Tuning an antibody against a DUF503 protein

The surface this antibody covers is a stretch of beta strands, their neighboring loops and a little helix, with charged side chains scattered among hydrophobic ones. It belongs to a DUF503 domain-containing protein from Actinomycetota, and the binder is an Fv made of heavy and light variable domains.

Target sequence: MRHRPLRLPGSQGRGRDRDLRRARDPTDVGHLHVALRLPACHSLKEKRALIKPILDGARRRYQVAAAEVGYQDKWQRAELGFAAVAGSARHVTDVLQSVERFVWSFPEVEVLETSSGFVDA

Starting binder: VH: QVQLVESGGGVVQPGRSLRLSCAASGFTFSDYNMHWVRQTPDRGLEWVAIIGAKGGSTFYADSVKGRFTISRDNYKNTLYLQMNSLRAEDTAVYFCARRAELSGPSSILGYWGQGTLVTVSS VL: DIQMTQSPSTLSASVGDRVTITCRASQSVEKYLAWYQQKPGKAPKLLIYKASNLFTGVPSRFSGSGSGTEFTLTISGLQPDDFVTYYCLQYSGPYTFGQGTKVEIK

Numbering runs sequentially along each chain. Residues marked heavy or light, and all mutations, belong to the antibody; the rest belong to the target. Every structure and outcome here comes from computation, with nothing measured in the lab.

At the outset, the heavy chain covers the target's P39 to H42 loop and P107 to E110, while the light chain meets R37, Y71, R77, L112 and E113. Each mutant is built on the best design so far, the incumbent, and compared with it.

With light E30N+K31S included, the binder is predicted to fall far short of the incumbent. Light E30 had a hydrogen bond to Y71 and a salt bridge to R77, and light K31 a salt bridge to E113. The neutral replacements yield no reliable pose. Losing the charge pairing is a plausible cause, though the two mutations cannot be separated.

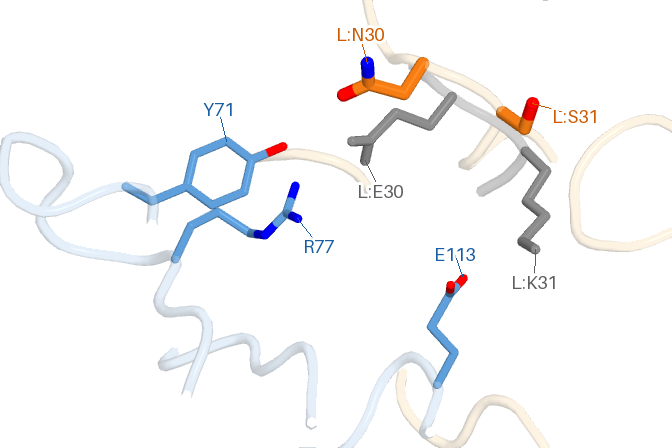
Light E30N+K31S near Y71, R77 and E113, with old side chains in gray, new ones in orange and target residues in blue. Each close-up shows one of several predicted models, with close polar atoms joined by dashes; the description keeps to bonds found in a majority of the models.

For heavy I51V+P105V, predicted affinity is higher than the incumbent's. Neither valine makes much contact, but their neighbors adjust. In CDR-H3, heavy E101 settles against W104, and heavy S106 and S107 gain hydrogen bonds to the V111 backbone. Bonds from heavy S107 to E110 and light S92 to R77 disappear. Removing proline may let the loop fit the strand better, although neither mutation is tested alone. This pair becomes the incumbent.

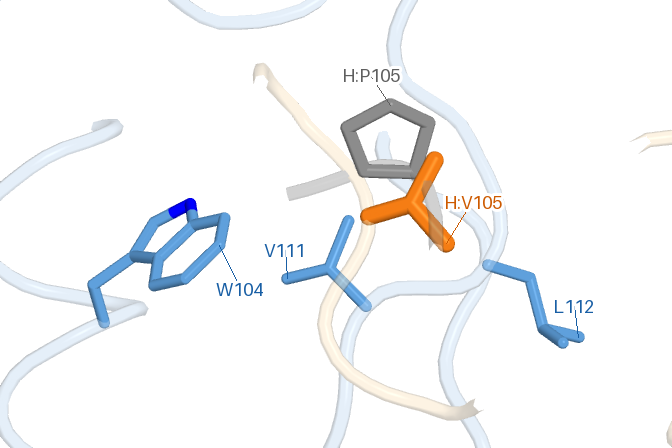
Heavy P105V beside W104, V111 and L112.

Heavy A53Y + light P94N is likely to be highly detrimental to binding. The tyrosine lies against P107 and E108, but the backbone hydrogen bonds from heavy positions 53 and 54 to E108 vanish. Light 94 only grazes R37 and Q76 either way. A bulky ring may push CDR-H2 out of register, though the light mutation could also contribute.

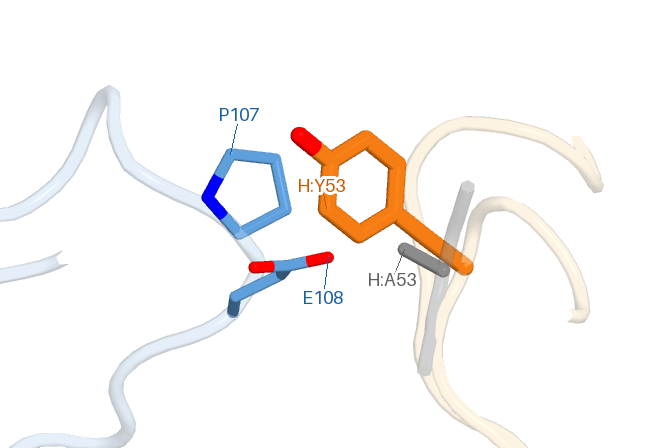
Heavy A53Y with P107 and E108.

When heavy I50N is modeled, the complex is strongly destabilized. Isoleucine rests against P39 and A40, whereas asparagine merely brushes P39. This small nonpolar patch probably needs a hydrophobic partner and offers little to a polar amide.

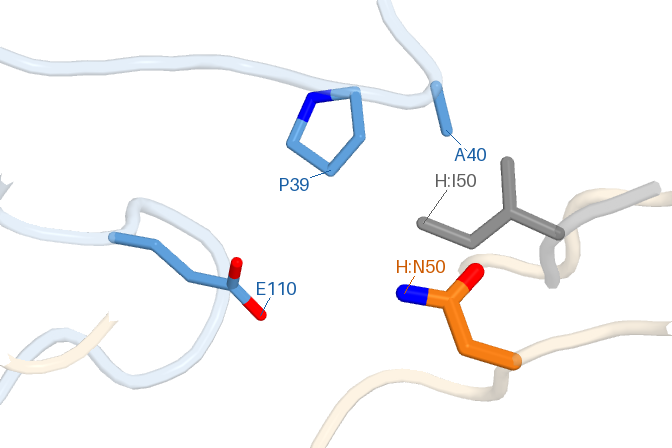
Heavy I50N near P39, A40 and E110.

For heavy R99N + light Y32V, the computed call is much worse. Heavy 99 trades packing against E110 for a hydrogen bond to it. Light Y32 had covered L112 and E113 and hydrogen-bonded to the latter, while the shorter valine hardly reaches L112. Either change could be responsible.

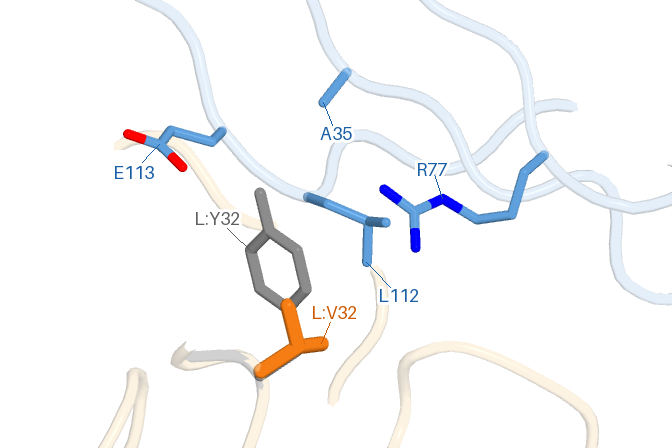
Light Y32V among A35, R77, L112 and E113.

As long as it carries light Y95W, the binder is expected to badly underperform the incumbent. The tyrosine in CDR-L3 lies against R37, and with tryptophan no convincing pose emerges. The larger ring may simply not fit.

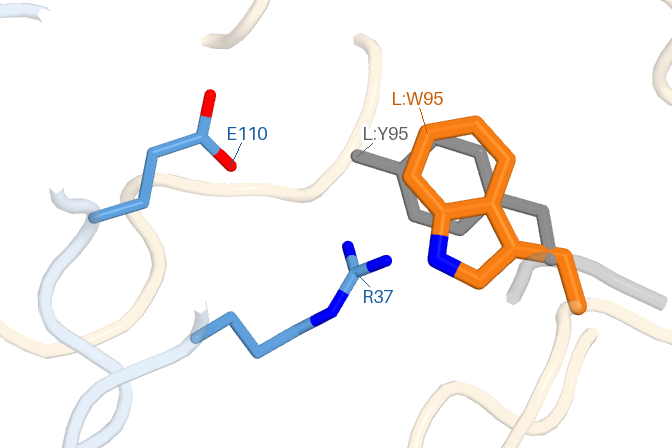
Light Y95W laid onto the incumbent's pose, with R37 and E110.

With heavy F59T, predicted affinity is similar to the incumbent's. Phenylalanine spreads across A40, H42, W75 and Q76, while threonine instead hydrogen-bonds to the backbone of P39 and A40. The polar contacts seem to make up for the lost packing, but the incumbent keeps its phenylalanine.

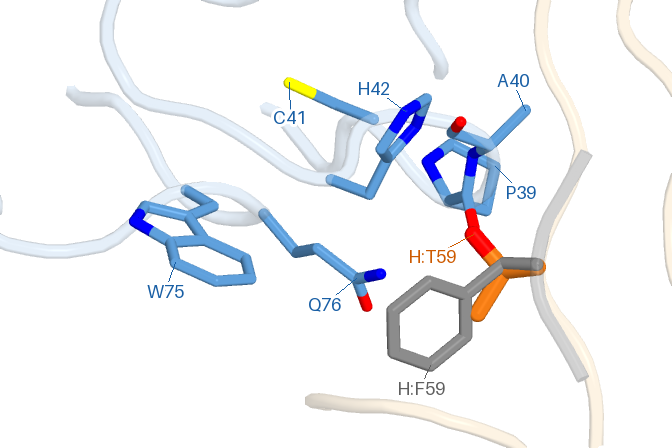
Heavy F59T with P39, A40, H42, W75 and Q76.

Heavy K54M+S106R is likely to do serious harm to binding. The pose shifts: heavy 54 loses its backbone bond to E108, and heavy 106 leaves W104 and V111 to lean on F106. Heavy I50 and S57 also let go of A40, and heavy S57 of E46. With so much moving, neither mutation can be singled out.

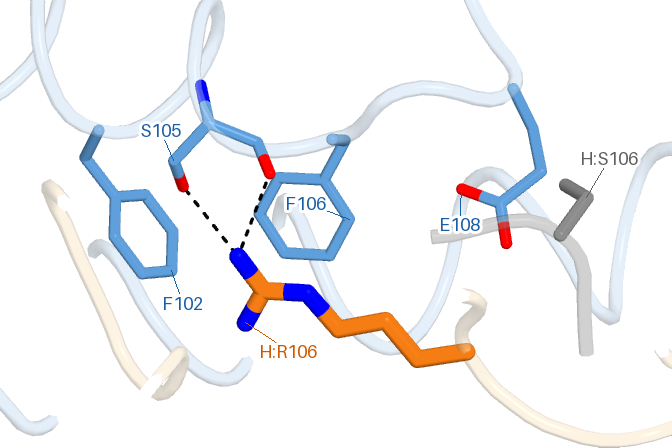
Heavy S106R near F102, S105, F106 and E108, with the old binder laid onto the new pose.

Modeling heavy K54N+S103Y leaves the stability of the complex about the same. Asparagine preserves the backbone hydrogen bond to E108, and heavy 103 has no consistent target contact as either serine or tyrosine. This suggests that the lysine's charge is dispensable. The pair is not carried forward.

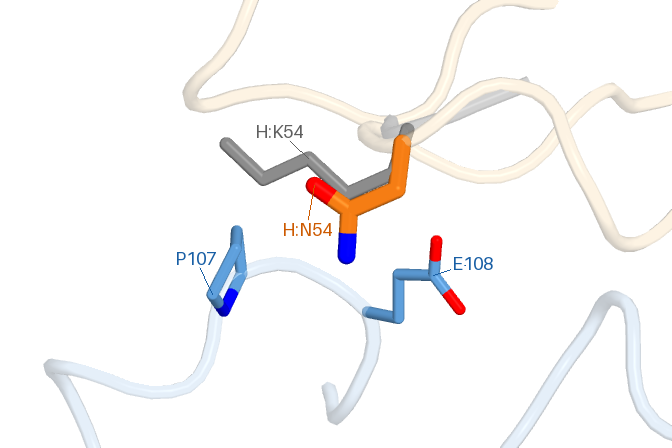
Heavy K54N beside P107 and E108.

For light E30R, the prediction is far worse. The glutamate that engaged Y71 and R77 becomes positively charged, and no dependable pose remains. Repulsion from R77 is a reasonable guess. Together with the earlier mutant containing light E30N, this points to a need for negative charge here.

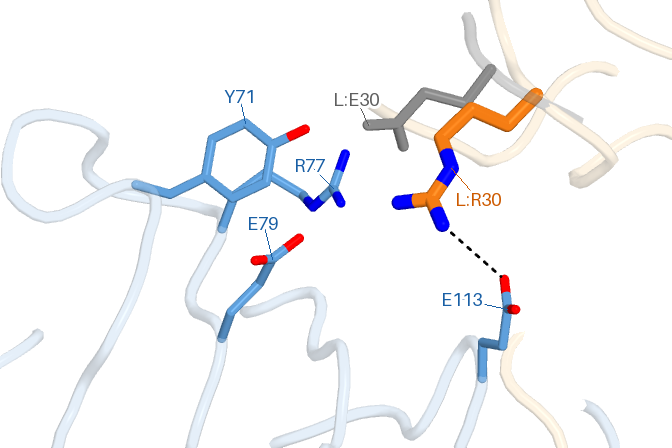
Light E30R near Y71, R77, E79 and E113.

With heavy D31S in place, the binder is predicted to outbind the incumbent. Both residues only skim P107. Elsewhere, the salt bridge from light K31 to E113, which had lapsed, returns, while packing is lost between heavy F59 and W75, heavy R99 and E110, and heavy E101 and W104. These contacts do not clearly explain the gain, though shedding a negative charge may suit a surface carrying E108 and E110. This mutant is the new incumbent.

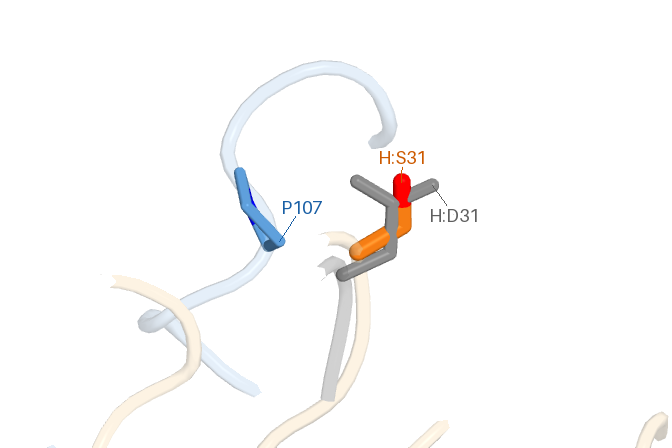
Heavy D31S next to P107.

Heavy F59L has lower predicted affinity than the incumbent. The ring's packing on A40, H42 and Q76 gives way to glancing contacts, and heavy T58 loses its backbone bond to H42. Leucine apparently offers neither the broad face of phenylalanine nor the compensating hydroxyl of threonine.

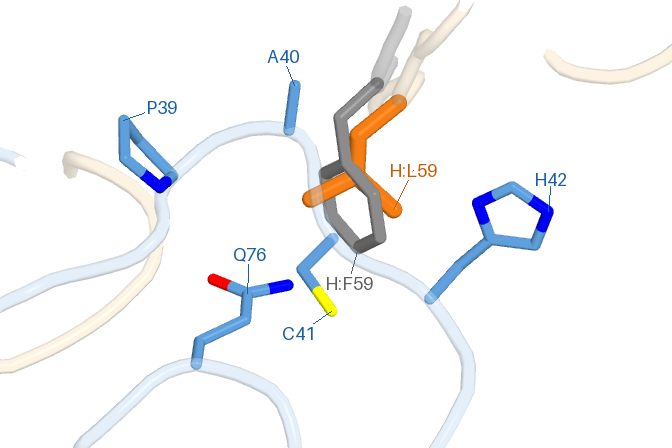
Heavy F59L with P39, A40, H42 and Q76.

Heavy S57H+S106R is likely to be very unfavorable for binding. Histidine sits against A40 and E46 but gives up the serine's hydrogen bond to E46. Arginine keeps the W104 packing and the backbone pairing with V111, yet loses the side-chain bond to that backbone. New bonds from light S92 to R77 and light Y95 to R37 do not rescue it. Both mutants containing heavy S106R fare badly, but neither isolates it.

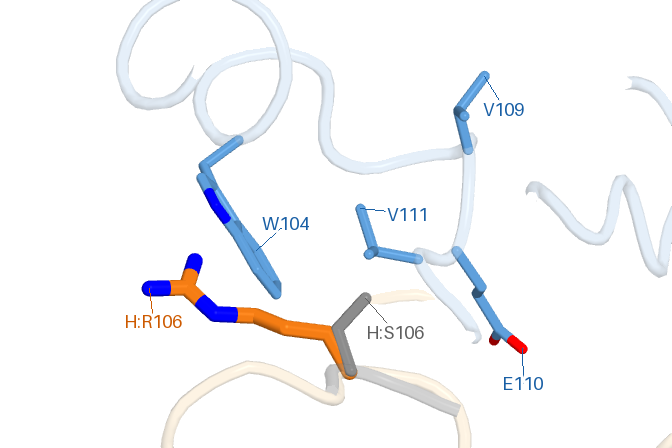
Heavy S106R beside W104, V109, E110 and V111.

When heavy G104D + light G93Y is modeled, the complex is much less stable. Heavy 104 stays in faint contact with W104 and the V111 to E113 strand, but now brings an acid near E113. Light 93 swaps its backbone bond to R37 for packing on Q76, with light P94 bonding to R37 instead. Either loop may need glycine's small size or flexibility.

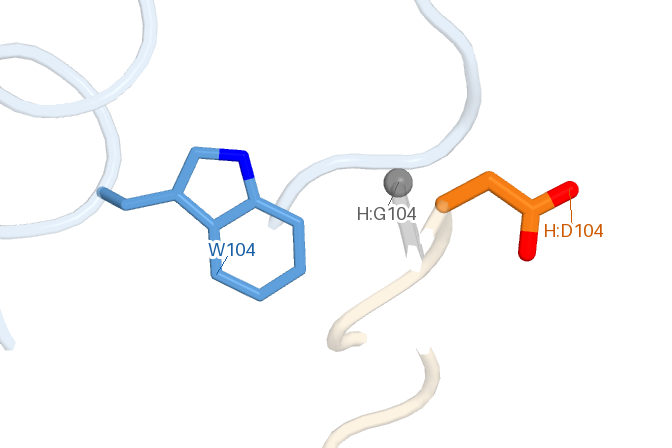
Heavy G104D near W104.

The modeled verdict on heavy R99E is far worse. In this incumbent the arginine scarcely touches W104, yet glutamate leaves no credible pose. Direct contacts do not account for this, although reversing the charge near E110 could.

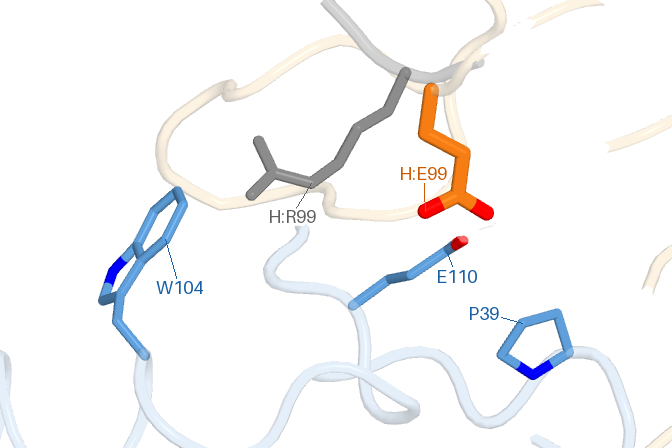
Heavy R99E laid onto the incumbent's pose, with P39, W104 and E110.

As long as light S92F is present, the binder is expected to trail the incumbent. Serine only brushes R37 and R77. Phenylalanine lies against R77, but the salt bridge from light E30 to that arginine breaks, as do bonds from heavy T58 to H42 and heavy S107 to V111. The ring seems to disrupt more than it adds.

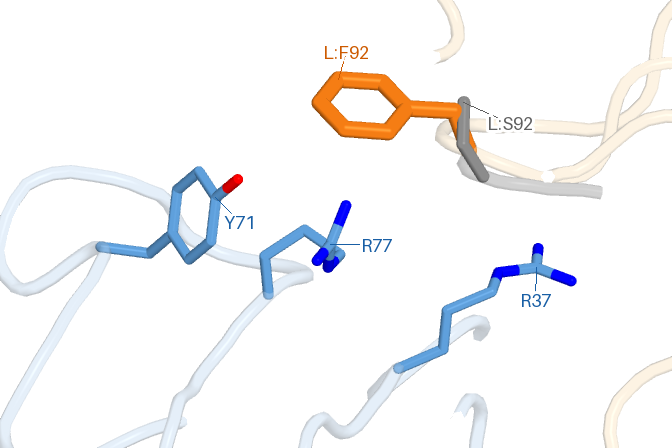
Light S92F with R37, Y71 and R77.

For heavy R99G, predicted affinity is far below the incumbent's. Only a faint contact with W104 is lost, which explains little. Since glycine and glutamate both fare badly, as does the pair containing asparagine, the arginine may support CDR-H3 or offset the target's nearby negative charge.

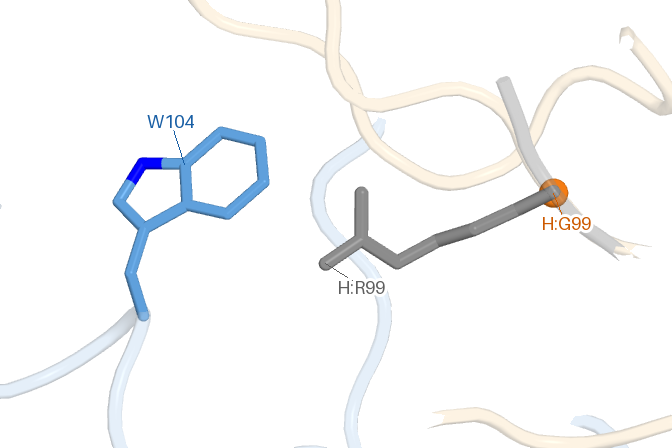
Heavy R99G near W104.

The best design overall is heavy D31S+I51V+P105V with the light chain unchanged. It is predicted to bind far better than the starting antibody, with moderate confidence in the modeled interface.

Final binder: VH: QVQLVESGGGVVQPGRSLRLSCAASGFTFSSYNMHWVRQTPDRGLEWVAIVGAKGGSTFYADSVKGRFTISRDNYKNTLYLQMNSLRAEDTAVYFCARRAELSGVSSILGYWGQGTLVTVSS VL: DIQMTQSPSTLSASVGDRVTITCRASQSVEKYLAWYQQKPGKAPKLLIYKASNLFTGVPSRFSGSGSGTEFTLTISGLQPDDFVTYYCLQYSGPYTFGQGTKVEIK

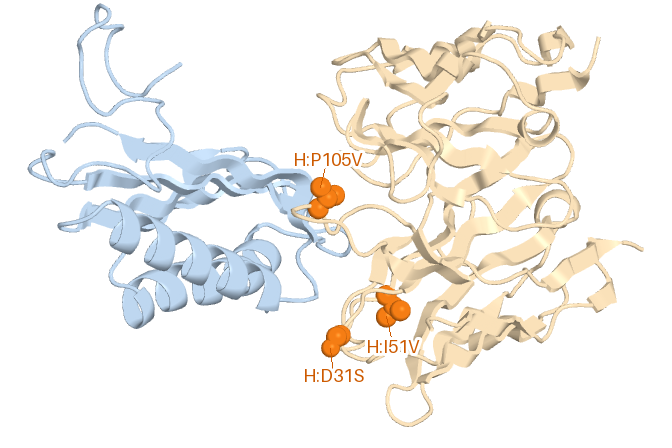
The final complex, with the target in pale blue, the binder in pale orange and side chains that differ from the start as orange spheres.

The predictions favor a light chain that matches the target's charges: an acid at light 30 for R77 and Y71 and, less certainly, lysine at light 31 and tyrosine at light 32 for E113 and L112. Around R37, where light Y91 and G93 make backbone bonds, they favor a small residue at light 92 and tyrosine over tryptophan at light 95.

On the heavy chain, they favor a hydrophobic residue at 50 against P39 and A40, phenylalanine or threonine over leucine at 59, and arginine at 99 despite its sparse contacts. The best model also uses heavy N33 to bond to E110, the backbone of heavy A53 and K54 to hold E108, and small serines at heavy 57, 106 and 107 to reach E46 and the V111 backbone. The gains come at the margins of contact, from serine at heavy 31 and the paired valines at heavy 51 and 105. The changes to avoid are charge reversal at light 30 or heavy 99, a polar amide at heavy 50 and, more tentatively, added bulk where small residues sit close to the target.